Reading a nanobody interface on a bacterial J domain

A lone tryptophan sits in a helix of our target, a bacterial J domain-containing protein, at a site that mixes hydrophobic and charged side chains. The binder is a 117-residue nanobody, numbered sequentially rather than by an antibody scheme. All structures and outcomes here are computed, and none is measured.

Target: MNHINRCYEILGLQPGVTLEQVKQAYRDLTMVWHPDRFSHNPRLQEKAQEELKKINEAYEVLKSSTFSASANTHSSSSASSTDERSDSQKTRQSNSY

Starting nanobody: DVQLVESGGGVVQPGGSLRLSCVASGYTYRILEMGWYRQAPGKEREKVAHIIVRSLIDYADSAKGRFTISRDESKNTVYLQMNSLRPEDTAAYYCRAFVGFSGPYYWGQGTLVTVSS

Each candidate is compared with the parent sequence, the best design so far. Mutations always belong to the binder.

Problem: Binder Asp58, in CDR2, hydrogen-bonds to target His40 and rests against Leu44. What does D58M do?

Solution: The modelled interface deteriorates. The pose shifts, with methionine contacting target Phe38, Leu44 and Tyr97. The added packing apparently cannot replace the His40 bond.

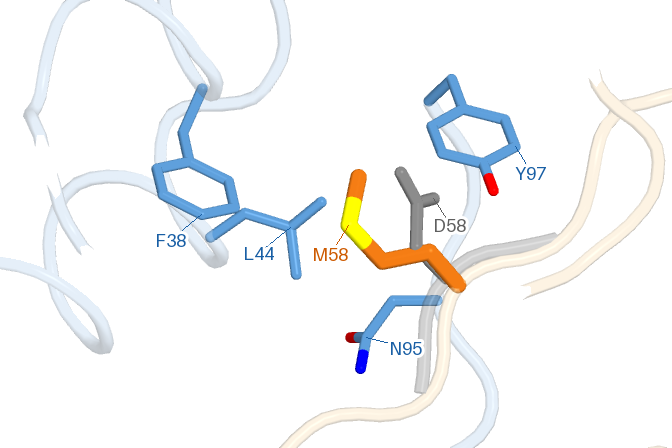
D58M near target Phe38, Leu44 and Tyr97, with the old side chain gray (overlaid on the new pose), the new one orange and the target blue. Only one of the repeated predictions is pictured each time, with dashes for its possible hydrogen bonds; only those that persist from model to model count as bonds in the text.

Problem: In CDR1, Tyr29 hydrogen-bonds to the target's Gly12 backbone, and Leu32 lies against target Asp28, Leu29 and Val32. How does Y29R+L32V fare?

Solution: It is computed to be strongly unfavorable. No reliable pose emerges, and we cannot assign the blame to either mutation.

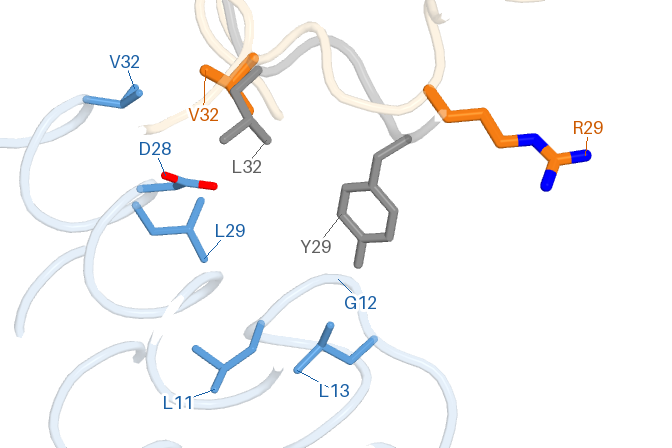
Y29R+L32V near target Gly12, Asp28, Leu29 and Val32.

Problem: Binder Glu33 forms a salt bridge with target Arg37, while CDR3's Phe98 covers target Asp28, Met31 and Val32. What about E33D+F98Y?

Solution: The prediction is essentially unchanged. Aspartate keeps the bridge, and tyrosine keeps the packing while adding a hydrogen bond to Asp28. Preserving charge and ring probably suffices.

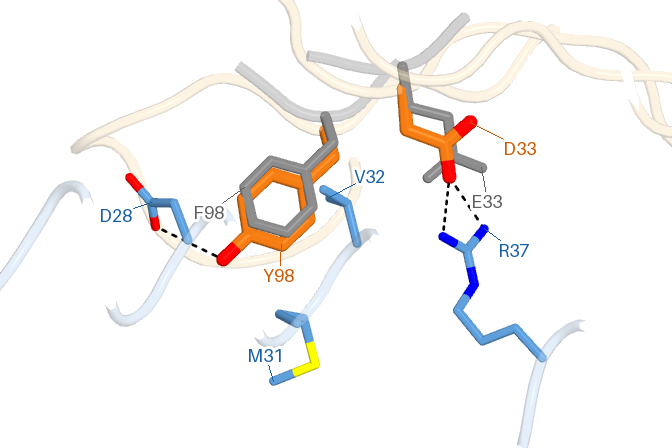
E33D+F98Y with target Asp28, Met31, Val32 and Arg37.

Problem: Suppose D58W puts a large ring where aspartate meets target His40 and Leu44. What follows?

Solution: The modelled interface deteriorates. Tryptophan retains only the Leu44 contact, suggesting that bulk is no substitute for the hydrogen bond.

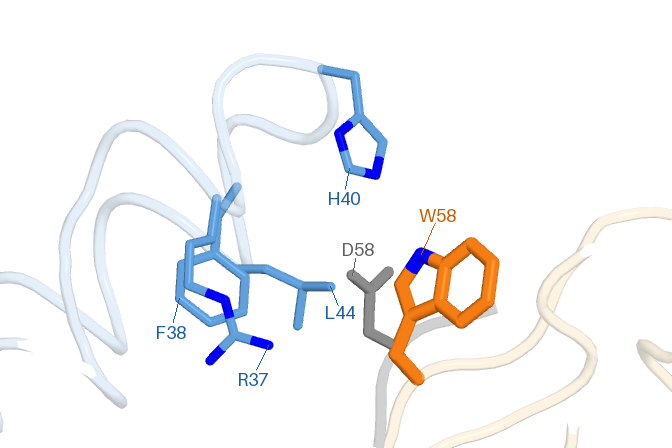
D58W near target Phe38, His40 and Leu44.

Problem: Binder Arg30, in CDR1, just grazes target Gly12. Does R30Q matter?

Solution: The computed result is about level. Glutamine grazes the same residue, so the charge seems to contribute little here.

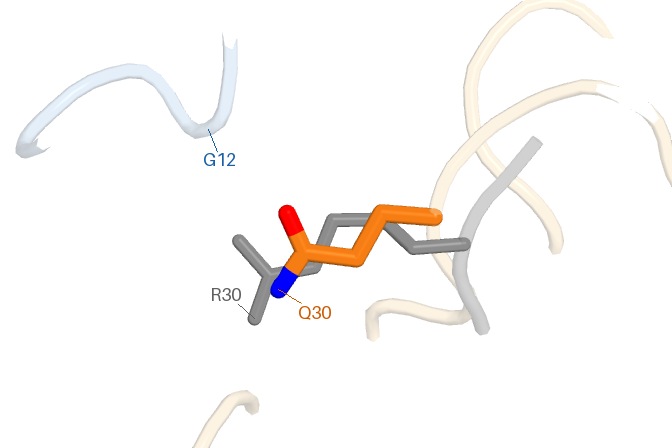
R30Q beside target Gly12.

Problem: D58N keeps the shape of the aspartate facing target His40 and Leu44 but removes its charge. What do you expect?

Solution: This mutation is computed to be unfavorable. Asparagine touches Leu44 but makes no bond to His40. All three replacements lose that bond, which points to a need for the carboxylate.

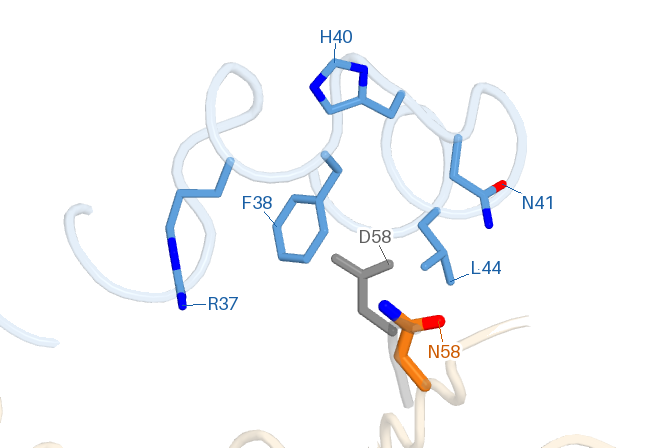
D58N near target His40, Asn41 and Leu44.

Problem: Binder Phe98 lies across target Asp28, Met31 and Val32. How does the aliphatic side chain of F98L compare?

Solution: The modelled interface deteriorates sharply, with no dependable pose. Since tyrosine was tolerated, this stretch of helix probably needs a broad aromatic face.

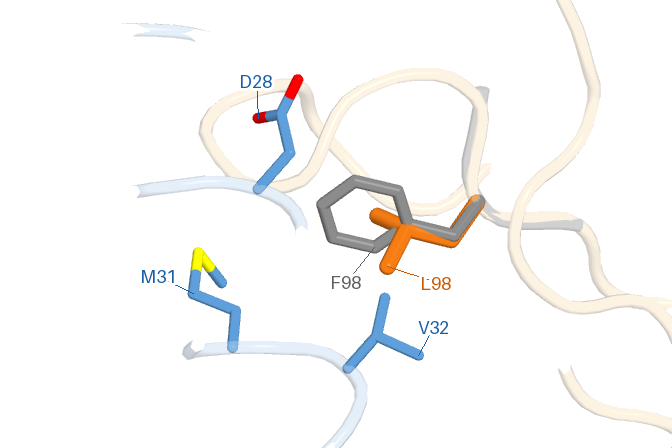
F98L, overlaid on the parent's pose, with target Asp28, Met31 and Val32.

Problem: Binder Glu33 pairs with target Arg37, and CDR2's Ile52 nestles against target Val32, Trp33 and Phe38. What happens with E33Y+I52L?

Solution: The pair is computed to be highly unfavorable, and the binder cannot be placed with confidence. Losing the charge, altering the hydrophobic fit, or both could be responsible.

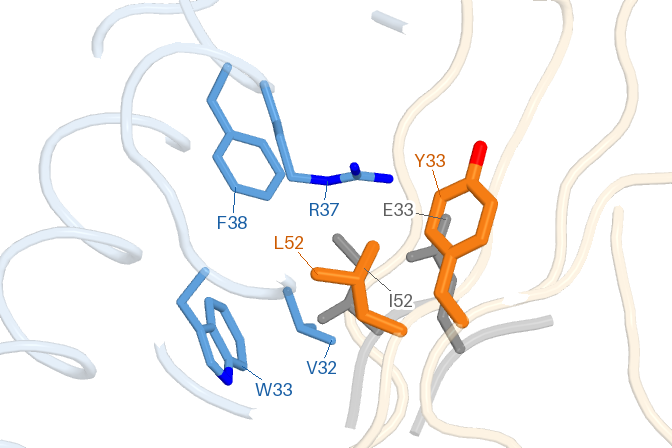
E33Y+I52L near target Val32, Trp33, Arg37 and Phe38.

Problem: Binder Leu32 touches target Asp28, Leu29 and Val32. CDR3's Phe101 contacts target Leu13, Gln21, Gln24 and Ala25, and its backbone bonds to Asp28. Where does L32F+F101Y lead?

Solution: The modelled interface holds roughly steady. Phe32 keeps leucine's partners, while Tyr101 keeps only Gln24 and the backbone bond. New hydrogen bonds, from binder Arg30 to the target's Leu11 backbone and from binder Ser102's backbone to Asp28, may offset the lost packing.

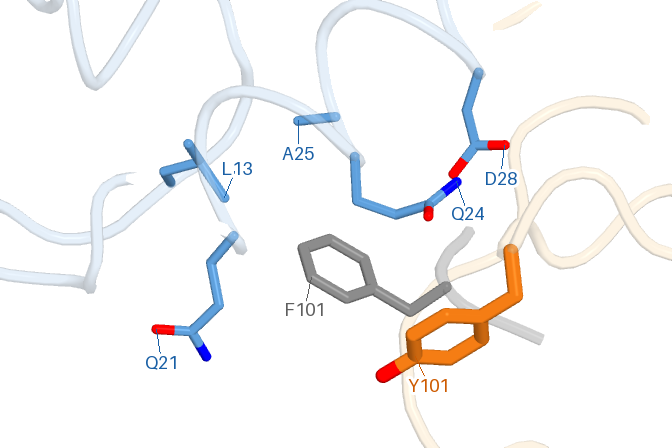
F101Y with target Leu13, Gln21, Gln24, Ala25 and Asp28.

Problem: Binder Leu56, in CDR2, leans on target Trp33, Leu44 and Lys47. What if L56G removes its side chain?

Solution: The modelled interface improves, and L56G enters the parent sequence. Glycine only brushes those residues, but binder Asp58 gains a hydrogen bond to target Asn41, and binder Arg54 reaches target Glu51, albeit near the like-charged Lys54. Glycine may let the loop settle more comfortably.

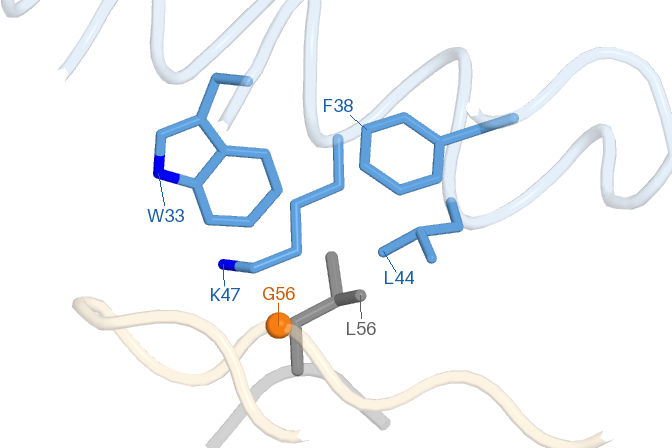
L56G near target Trp33, Leu44 and Lys47.

Problem: Binder Arg30 now skims target Leu11 and Gly12, and Val53 skims target Leu29 and Trp33. What comes of R30A+V53T?

Solution: The prediction hardly moves, so the parent sequence stays. Ala30 has no lasting contact, Thr53 presses on Trp33, and binder Ser55 bonds to target Lys47. However, binder Arg54 loses its salt bridge to Glu51, so gains and losses may cancel.

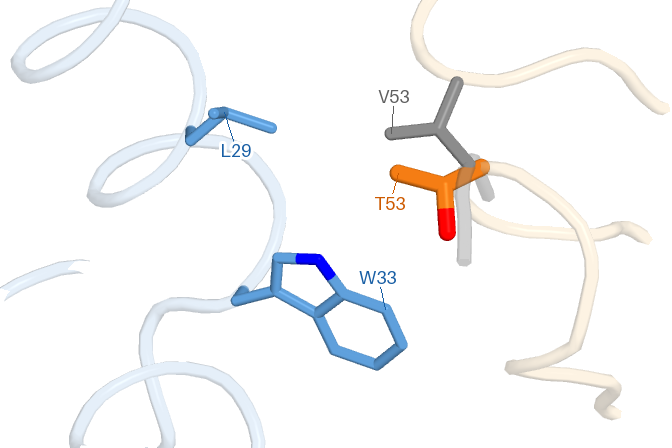
V53T with target Leu29 and Trp33.

Problem: Binder Ile57 lightly touches target Leu44, as CDR3's Gly100 does target Asp28. How does I57L+G100R turn out?

Solution: The modelled interface deteriorates markedly. Leu57 stays peripheral, and Arg100 bonds to the target backbone at Leu11 and Gly12. Meanwhile, binder Tyr29 loses target Leu13, and binder Asp58 loses its His40 packing and Asn41 bond. The arginine may disturb the fit, though neither mutation is tested alone.

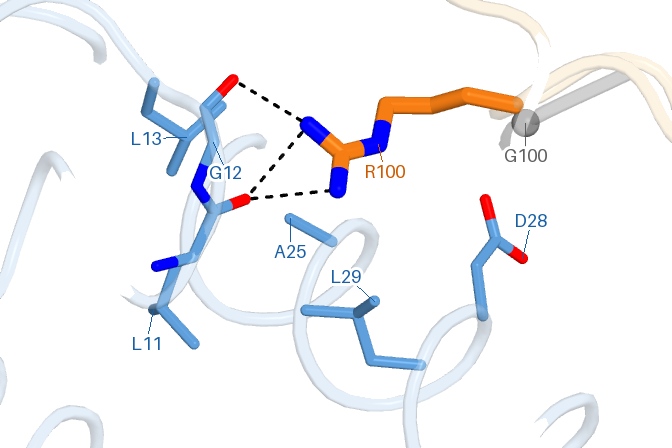
G100R near target Leu11, Gly12 and Asp28.

Problem: In the parent sequence, Leu32 contacts target Asp28 and Val32. What does L32F do by itself?

Solution: It is computed to be unfavorable, although the ring adds target Leu29. The contacts do not explain this, and the earlier neutral result involved a different parent and a second mutation.

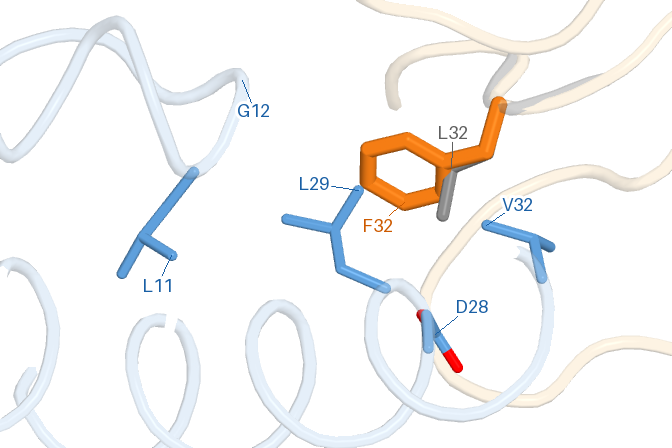
L32F, with the old binder overlaid on the new pose, near target Asp28, Leu29 and Val32.

Problem: Binder His50, in CDR2, scarcely reaches target Arg37. What does H50Y change?

Solution: The mutation is computed to be favorable and is carried forward. Tyrosine packs against both Arg37 and Phe38, where its larger ring plausibly suits the flat guanidinium group and the aromatic neighbor.

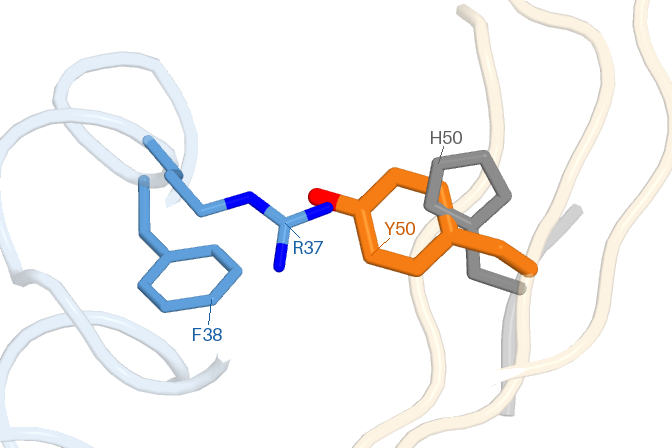
H50Y with target Arg37 and Phe38.

Problem: Binder Leu32 now meets target Asp28, Leu29 and Val32, while CDR3's Pro104 has no stable contact. What about L32V+P104Q?

Solution: The modelled interface improves, and both mutations are kept. Valine touches only target Val32, and Gln104 makes no steady contact. Binder Tyr29 and Arg30 gain bonds to the target's Leu11 backbone, and Arg54 reaches target Ile10. A smaller residue may let CDR1 approach more closely, but L32V also appeared in the unfavorable pair with Y29R, and P104Q may contribute.

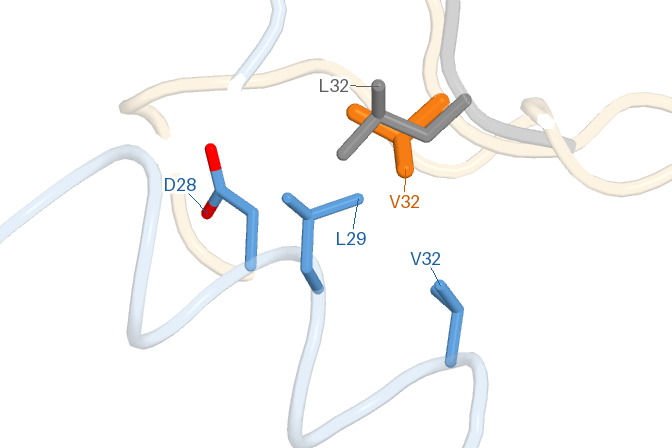
L32V near target Asp28, Leu29 and Val32.

Problem: Binder Val53 now hydrogen-bonds through its backbone to target Trp33. What is the effect of V53S?

Solution: The modelled interface deteriorates severely. The pose moves, Ser53 has no steady contact, and binder Tyr29 and Arg54 lose target Leu11 and Ile10, respectively. Threonine was tolerated in an earlier pair, so a branched side chain may hold this loop in place.

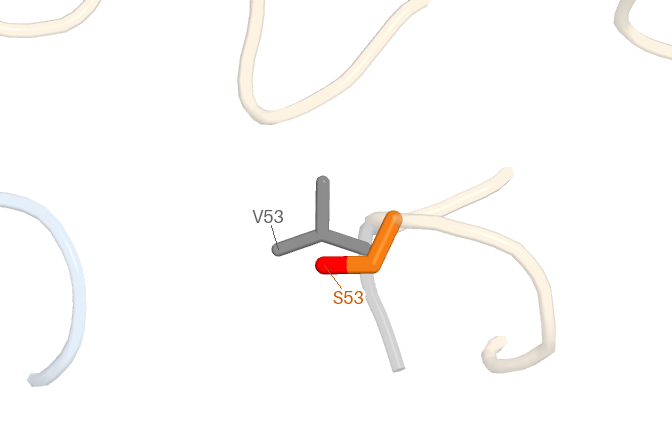
V53S, with the old binder overlaid on the new pose.

The best design combines L32V, H50Y, L56G and P104Q. Its predicted interface is confident and much better than the starting one.

Final nanobody: DVQLVESGGGVVQPGGSLRLSCVASGYTYRIVEMGWYRQAPGKEREKVAYIIVRSGIDYADSAKGRFTISRDESKNTVYLQMNSLRPEDTAAYYCRAFVGFSGQYYWGQGTLVTVSS

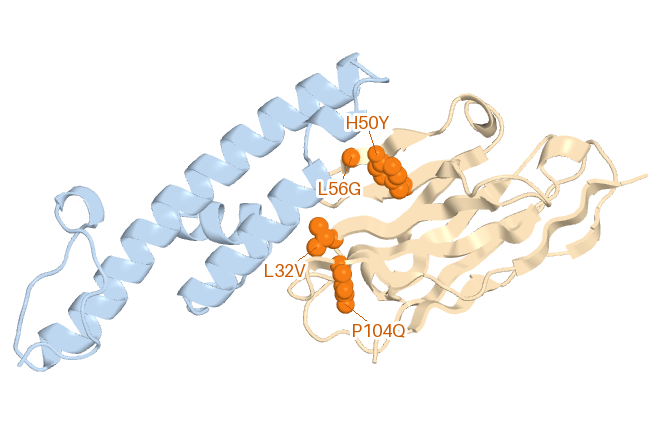
The final complex, with the target pale blue, the binder pale orange and the mutated side chains as orange spheres.

What does this target want? The predictions favor aromatic rings at binder position 98, over target Met31 and Val32, and at position 50, against Arg37 and Phe38. They favor an acid at 33 for Arg37, aspartate at 58 for His40, and a branched residue at 53 beside Trp33. Binder Ile52 covers the hydrophobic center, while Tyr29 and Phe101 hold the edge near target Leu13, though none of these three is varied alone.

Smaller residues also have a place, with glycine favored at 56 and valine at 32 in the company of Gln104. The predictions discourage replacing Asp58, leucine at 98, serine at 53, L32F alone, and the pairs Y29R+L32V, E33Y+I52L and I57L+G100R.